Researcher: A phenylalanine sits between two alanines in a loop of the target, a DUF4124 domain-containing protein from Hydrogenophaga.

The target sequence is: MHTRSLAPLLFALALLGAGAPANAADAPPAGAPDIWRWTDRFGHLHYTPKIDIPPERRAFAEPASAPLPPGTTACDAAWNRYRANQACFDAFRVVGGGLKPDAFRYCQELPQPQPCR

The starting nanobody is: QVQLQESGGGLVQPGGSLRLSCTASESISSLYIMGWYRQISGKERELVARINLRKGATDYSDSVKGRFTITRDNTKNTVYLQMNSLKRGDTAVYYCNALKWRGGEYRNIWGQGTQVTVSS

This is the structural model for those sequences.
Amino acid sequence: MHTRSLAPLLFALALLGAGAPANAADAPPAGAPDIWRWTDRFGHLHYTPKIDIPPERRAFAEPASAPLPPGTTACDAAWNRYRANQACFDAFRVVGGGLKPDAFRYCQELPQPQPCR
Amino acid sequence: QVQLQESGGGLVQPGGSLRLSCTASESISSLYIMGWYRQISGKERELVARINLRKGATDYSDSVKGRFTITRDNTKNTVYLQMNSLKRGDTAVYYCNALKWRGGEYRNIWGQGTQVTVSS
């Protein structure tokens, strides 16, 4: 059983946590997708690994684990987590629809949230 | 419903400057992204500049980098677009845009637009 220190390091702070709260923070395992949320030039929201973000958009993007704006609800947070986990699994899909064996090691299965009121 | 009010458009000579303002009807700290798009006659609406209201990070189209600057004033719930070194190709209707988390998704909110005309 691993300690909570792996989970609380906010998945997105993995690059040796340069500036991370836990100074000796471990990077996430090699091959774990670093899922970010970002909007394209038309305003459409995407969840993808950081490496898939167009370079000109990366400074604007933020980790999917980053806090949502003030005024968001628990329902909004649940949808953000759900979409980030879908993107995690999508990073492990192969042509033909299967998953690479390590998907469940790195990605959390979450139920789809109820629609927000 | 969040409403966006633009101001500051007008007629200006090439090389001139204008400052657009967009005031939101609620605190901009509850919004995710605010920015400016423009529609040049006969073309699709395109990004000009936007700011992540939580991080302060900014994003510009290539055609305006170095000439336009987006800033914000949280106390006035306002985002500004400083437009310097204006060119005739900058003539367009400029729209304020905000993205707000609601219902587990981003929702786009648009102002009614303000005309900027650059002509000699």
């Amino acid at each position: 059983m691993h300690t909570r220190s792996l989970a609380p390091l906010l998945f997105a702070l993995a690059l040796l946590g340069a500036g991370a709260p836990a100074n000796a923070a471990d990077a996430p395992p090699a091959g774990a997708p670093d899922i970010w949320r970002w909007t394209d030039r038309f305003g459409h929201l995407h969840y993808t690994p950081k490496i898939d973000i167009p370079p000109e958009r990366r400074a604007f993007a933020e980790p999917a684990s980053a806090p949502l704006p003030p005024g968001t609800t628990a329902c909004d947070a649940a949808w953000n987590r759900y979409r980030a986990n879908q993107a995690c699994f999508d990073a492990f899909r192969v042509v033909g629809g299967g998953l690479k064996p390590d998907a469940f090691r790195y990605c959390q299965e979450l139920p789809q949230p109820q629609p927000c009121r | 419903q969040v409403q966006l009010q633009e101001s500051g458009g007008g007629l200006v000579q090439p090389g001139g400057s204008l400052r657009l303002s967009c005031t939101a009807s609620e605190s901009i700290s509850s919004l995710y992204i605010m920015g400016w798009y423009r529609q040049i006659s006969g073309k699709e609406r395109e990004l000009v500049a936007r700011i992540n209201l939580r991080k302060g990070a900014t994003d510009y189209s290539d055609s305006v980098k170095g000439r336009f600057t987006i800033t914000r004033d949280n106390t006035k719930n306002t985002v500004y677009l400083q437009m310097n070194s204006l060119k005739r190709g900058d003539t367009a209707v400029y729209y304020c845009n905000a993205l707000k988390w609601r219902g587990g998704e981003y929702r786009n909110i648009w102002g009614q637009g303000t005309q900027v005309t650059v002509s000699s």

Modeller: All structures and changes in binding here are computed, not measured. Numbering runs sequentially along each chain, not by an antibody scheme. Each variant is compared with its parent, the best design so far.

Researcher: What's the likely effect of the binder mutations R54P and Y106L?

Modeller: Likely a large gain in binding. The starting design has no reliable pose, but now L106 in CDR3 packs against the target's L45, a natural hydrophobic pairing, while P54 in CDR2 grazes the target's P69. Neither mutation can be credited alone. This becomes the parent.

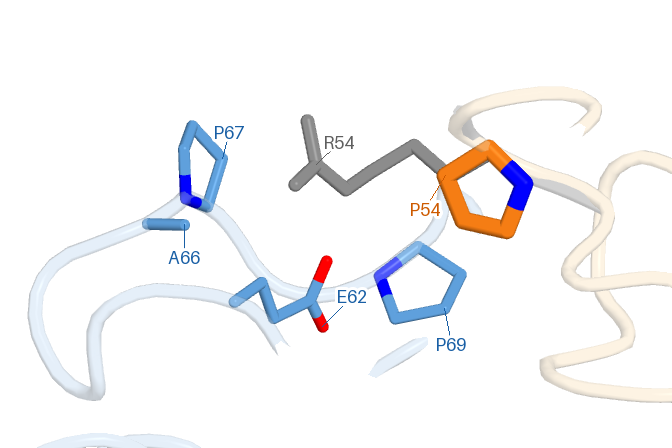
R54P near target E62, A66, P67 and P69, with the old side chain gray, the new one orange and target residues blue. The close-ups each come from a single predicted structure, whose polar contacts are dashed; the description keeps to bonds found in a majority of the models.

Researcher: Evaluate the effect of Y32S, P54K and G103Y on affinity.

Modeller: Predicted affinity increases. In CDR1, Y32S gives up a hydrogen bond to the target's E62 and packing on E62 and P69, but K54 now forms a salt bridge with E62. In CDR3, Y103 keeps the glycine's backbone hydrogen bond to the target's D76 and adds packing on C116. The binder's W101 also settles against D76. The new contacts plausibly outweigh the lost ones, and all three mutations carry forward.

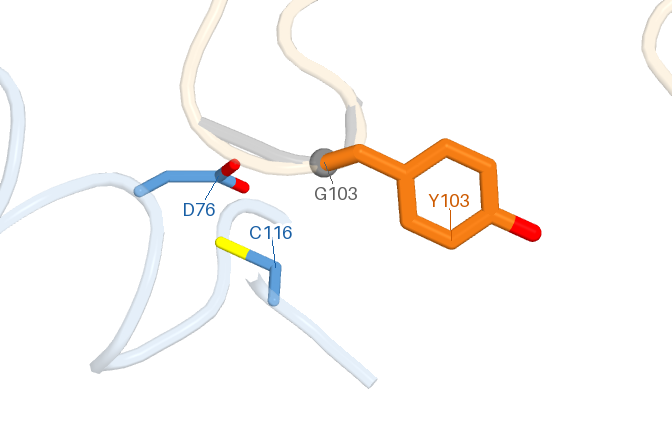
G103Y with target D76 and C116.

Researcher: Suppose S32D were present. Would this be a poorer binder?

Modeller: Yes, a far poorer one by prediction, with no dependable pose. S32 only brushes the target's P69, so lost contacts explain little. The earlier tyrosine here reached the target's E62, so an aspartate might be repelled by that acid.

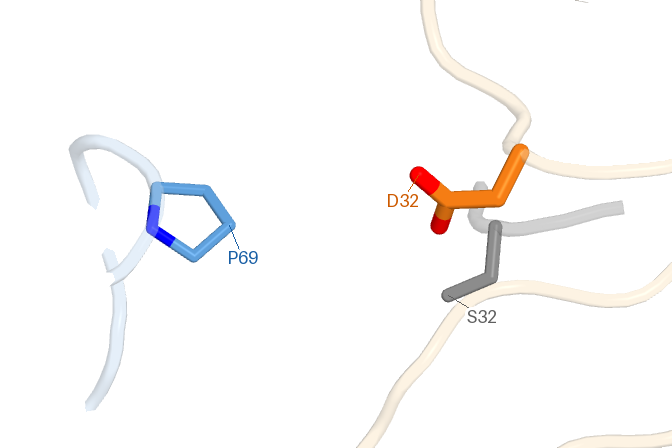
S32D beside target P69.

Researcher: True or false: the variant with R50V, K54R and L99V binds less tightly than the parent.

Modeller: True, it is predicted to bind much less tightly, and its placement is uncertain. The parent's R50, in CDR2, hydrogen-bonds to the target's T39 and the backbone of T39 and D40, and packs on F60, despite the target's positive R57 nearby. Valine cannot supply those bonds. The other mutations alter K54's salt bridge and CDR3 residue L99, which rests on the target's G43, so the cause isn't isolated.

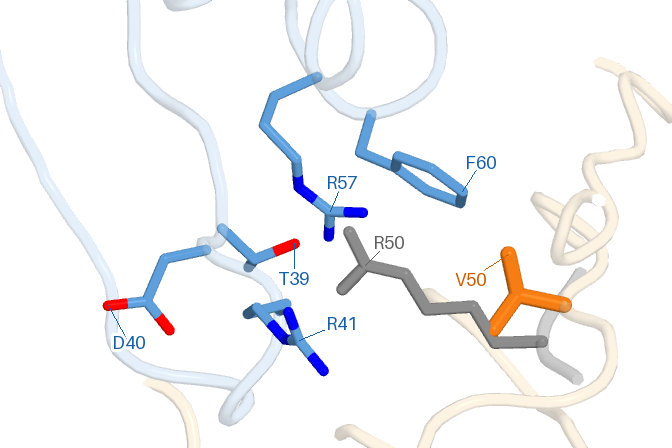
R50V with target T39, D40, R41, R57 and F60.

Researcher: What is the expected binding outcome of G104S?

Modeller: Probably greatly diminished binding, with no convincing pose. G104 in CDR3 hydrogen-bonds through its backbone to D76 and R83 on the target's helix. Even a small side chain may crowd that approach or disfavor a backbone shape that glycine adopts easily.

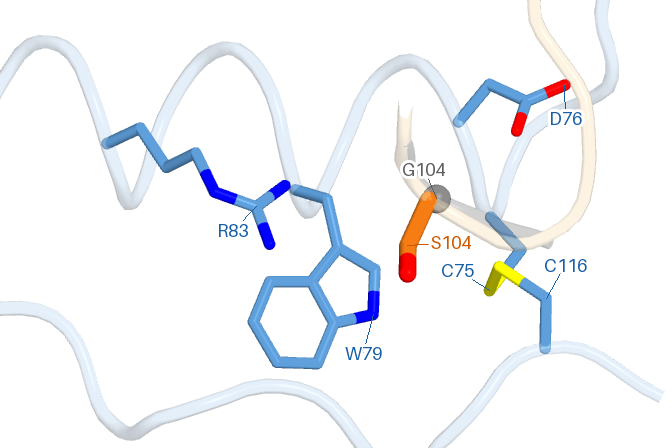
G104S with target C75, D76, W79, R83 and C116.

Researcher: What happens to binding when the binder carries S29L, T58N and L106M?

Modeller: Binding probably deteriorates sharply. Position 29 in CDR1 still skims the target's P69 and P70, position 58 in CDR2 still skims F60, and M106 still packs on L45. Elsewhere, the binder's I33 loses its packing on the target's T39, and the binder's A57 loses the target's A59. That suggests a shifted fit, without showing which mutation causes it.

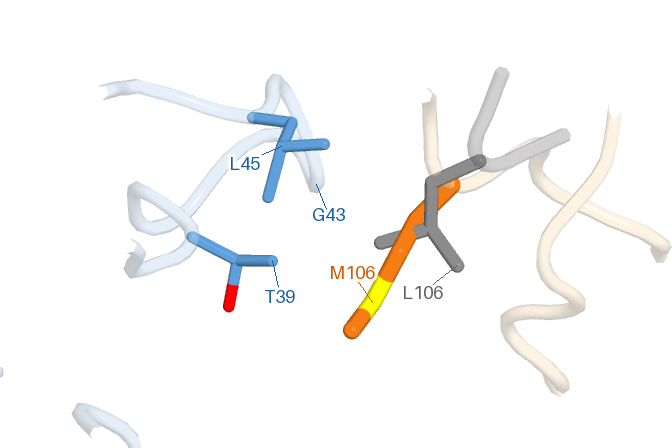
L106M with target T39, G43 and L45.

Researcher: What's the likely effect of K55R?

Modeller: Likely a loss in binding. K55 in CDR2 hydrogen-bonds to the backbone of the target's A61. Arginine keeps that bond and adds one to the A59 backbone, while the binder's R50 gains packing on T39. These added contacts don't explain the loss, and the lysine stays.

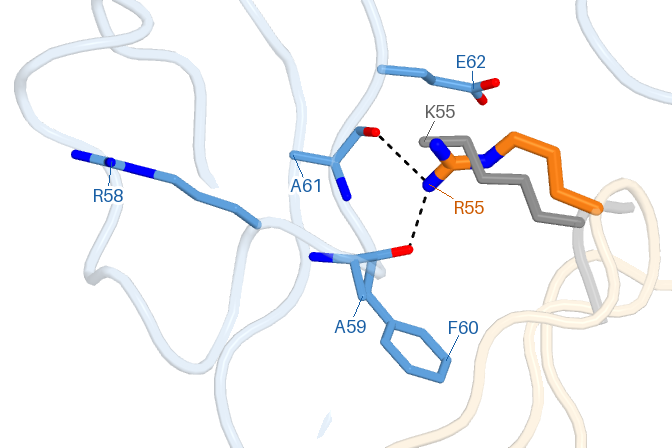
K55R with target R58, A59, F60, A61 and E62.

Researcher: Evaluate the effect of I33L, K55R and G104R on affinity.

Modeller: Predicted affinity decreases steeply, and no clear pose emerges. I33L reshapes a CDR1 side chain that packs on the target's T39 and F60, and K55R is already unfavorable alone. G104R puts a long, positive side chain near the target's R83, where even serine fares badly. That makes it a suspect, though all three may contribute.

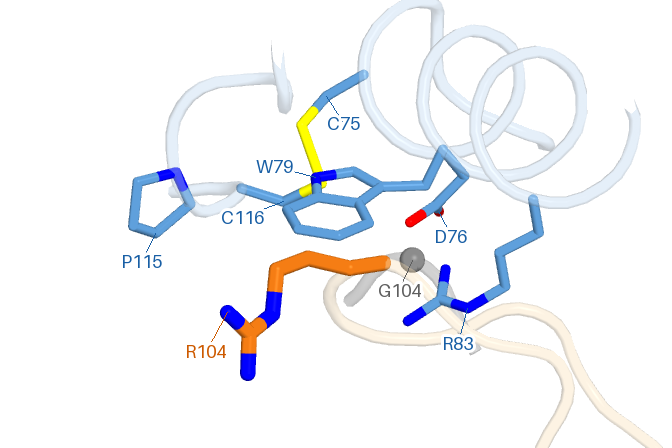
G104R with target C75, D76, W79, R83, P115 and C116.

Researcher: Suppose L106M were present alone. Would this be a poorer binder?

Modeller: Yes, a poorer one is predicted. Methionine packs on the target's L45 as leucine does, but the binder's W101 loses its packing on D76. The branched, less flexible leucine may hold CDR3 in a better position.

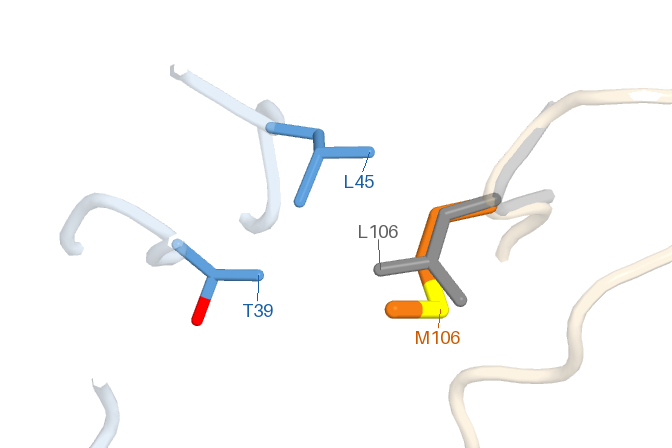
L106M with target T39 and L45.

Researcher: True or false: the I33V variant binds less tightly than the parent.

Modeller: False; it is predicted to bind more tightly. Valine, one carbon smaller, keeps the packing on the target's F60 but lets go of T39, which the binder's L99 now packs against. Trimming the side chain may let CDR3 sit closer. This variant is the new parent.

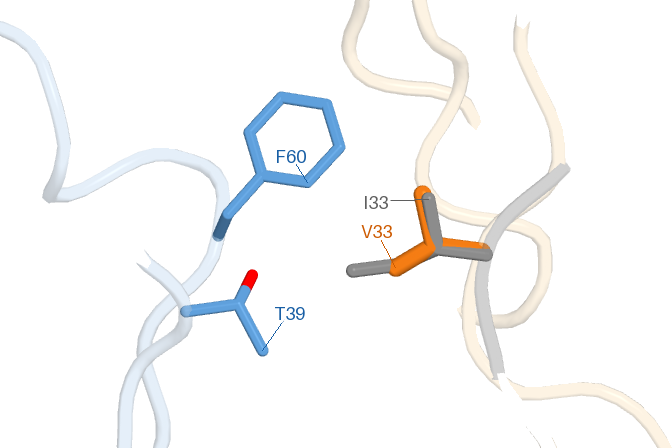
I33V with target T39 and F60.

Researcher: What is the expected binding outcome of L99R?

Modeller: Probably much diminished binding, without a trustworthy pose. L99 lies against the target's T39 and G43, on neighboring strands. Arginine is longer and charged, and probably fits poorly into a space that suits a compact hydrophobic group.

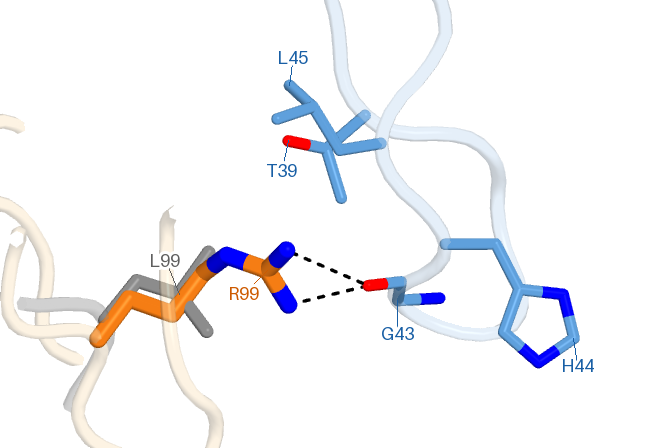
L99R with target T39, G43, H44 and L45.

Researcher: What happens to binding when the binder carries S29I?

Modeller: Binding probably stays level. Like serine, isoleucine makes only glancing contact with the target's P69 and P70, so its extra hydrophobic surface seems to go unused. The parent keeps S29.

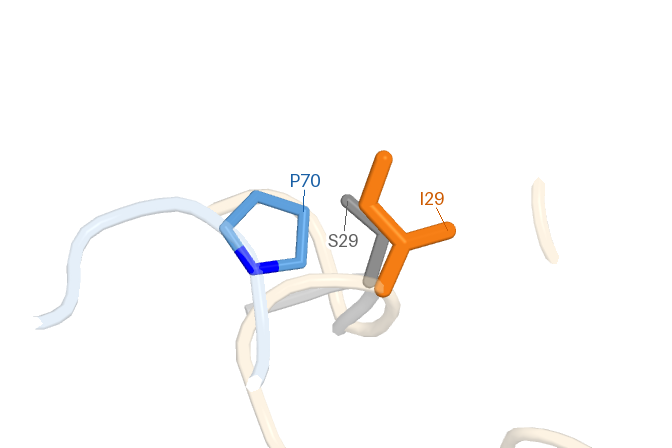
S29I beside target P70.

Researcher: What's the likely effect of R50K, I51T and K54Y?

Modeller: Likely a large loss in binding, with the pose unresolved. Lysine keeps the charge at 50 but lacks the broad guanidinium group that can bond to the target's T39 and D40 together. Tyrosine at 54 cannot form the salt bridge with E62. I51, also in CDR2, hardly reaches F60, though threonine could disturb the loop's support. Their separate effects are unknown.

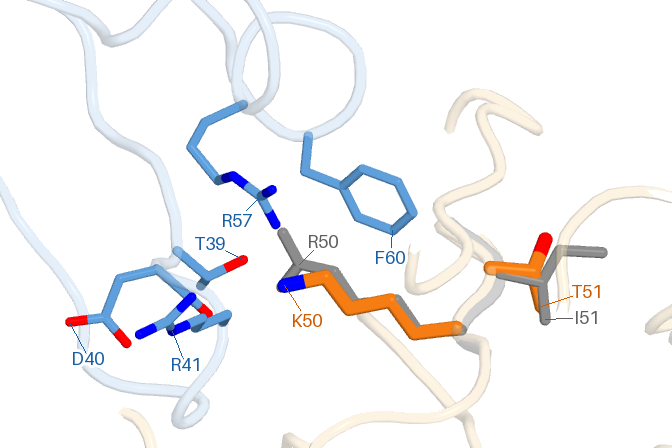
R50K and I51T overlaid on the parent's pose, with target T39, D40, R41, R57 and F60.

Researcher: Evaluate the effect of R50Y, E105D and L106W on affinity.

Modeller: Predicted affinity falls heavily, and the binder finds no settled placement. Tyrosine is unlikely to reproduce R50's hydrogen bonds, and tryptophan may be too bulky against the target's L45. E105D shortens a CDR3 residue that only grazes the target's D76 and R83. No single mutation can be blamed.

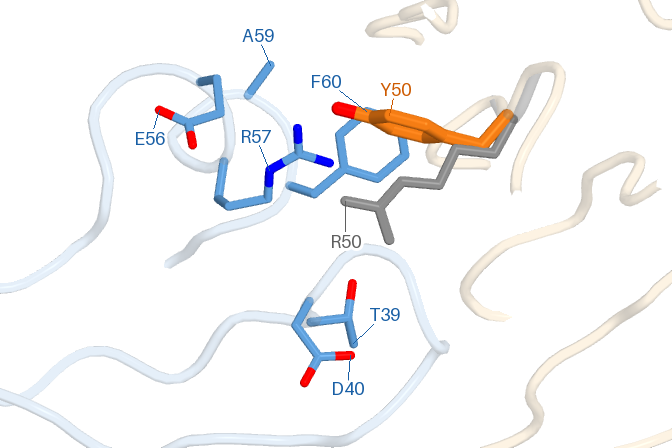
R50Y overlaid on the parent's pose, with target T39, D40, E56, R57, A59 and F60.

Researcher: Suppose T58I and Y103R were present. Would this be a poorer binder?

Modeller: No, it is modelled as about as good as before. Position 58 remains at the fringe of the target's F60. R103 matches the tyrosine's backbone bond to D76 and its packing on C116 and R117, so an aromatic ring seems unnecessary there. Neither mutation is kept.

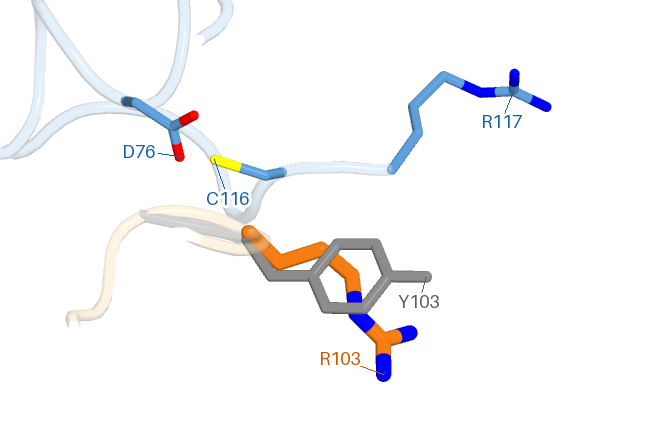
Y103R with target D76, C116 and R117.

Researcher: True or false: the variant with D59P, G104K and L106F binds less tightly than the parent.

Modeller: True, far less tightly by prediction, and with no credible pose. The binder's D59, in CDR2, forms a salt bridge with the target's R57 and packs on F60; proline removes that charge. Lysine replaces the glycine that bonds to D76 and R83, and phenylalanine adds bulk against L45. Any of them could contribute.

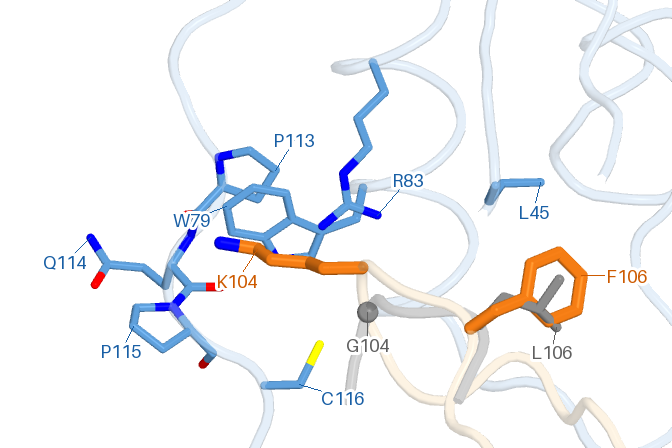
L106F and G104K overlaid on the parent's pose, with target L45, W79, R83, P113, Q114, P115 and C116.

Researcher: Which design comes out best overall?

Modeller: The I33V variant, which differs from the start by Y32S, I33V, R54K, G103Y and Y106L. It is predicted to bind far better than the start, with a confidently modelled interface.

Its sequence is: QVQLQESGGGLVQPGGSLRLSCTASESISSLSVMGWYRQISGKERELVARINLKKGATDYSDSVKGRFTITRDNTKNTVYLQMNSLKRGDTAVYYCNALKWRYGELRNIWGQGTQVTVSS

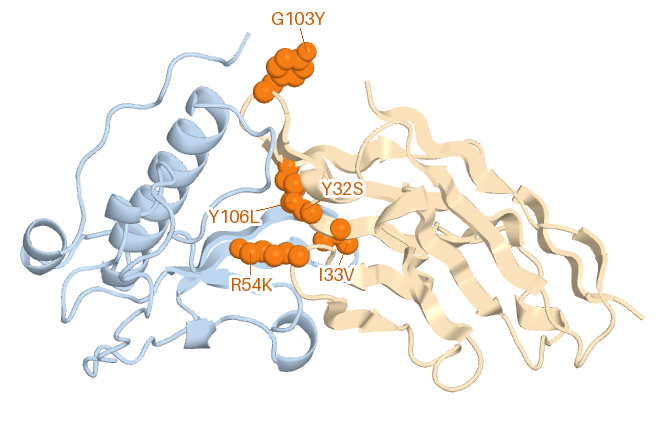
The final complex, with the target pale blue, the binder pale orange and side chains that differ from the start as orange spheres.

Researcher: What does this target want from a binder?

Modeller: The predictions favor surrounding the target's F60 with the binder's V33, R50, N52 and D59. They favor arginine at 50 for hydrogen bonds to T39 and D40, an acid at 59 facing R57, and lysines at 54 and 55 for E62 and the A61 backbone, though the support for 50, 54 and 59 comes from contacts and combined mutations. In the binder's framework, Y37 and L47 engage the target's R41.

In CDR3, they favor leucines at 99 and 106 against the target's T39, G43 and L45, and glycine at 104 beside D76 and R83. W101, which no variant changes, spreads across the target's L45, L68, P69, T72, D76 and N80. Positions 29, 58 and 103 tolerate some substitution. The changes to avoid are aspartate at 32, arginine at 55 or 99, methionine or probably an aromatic at 106, and probably any side chain at 104.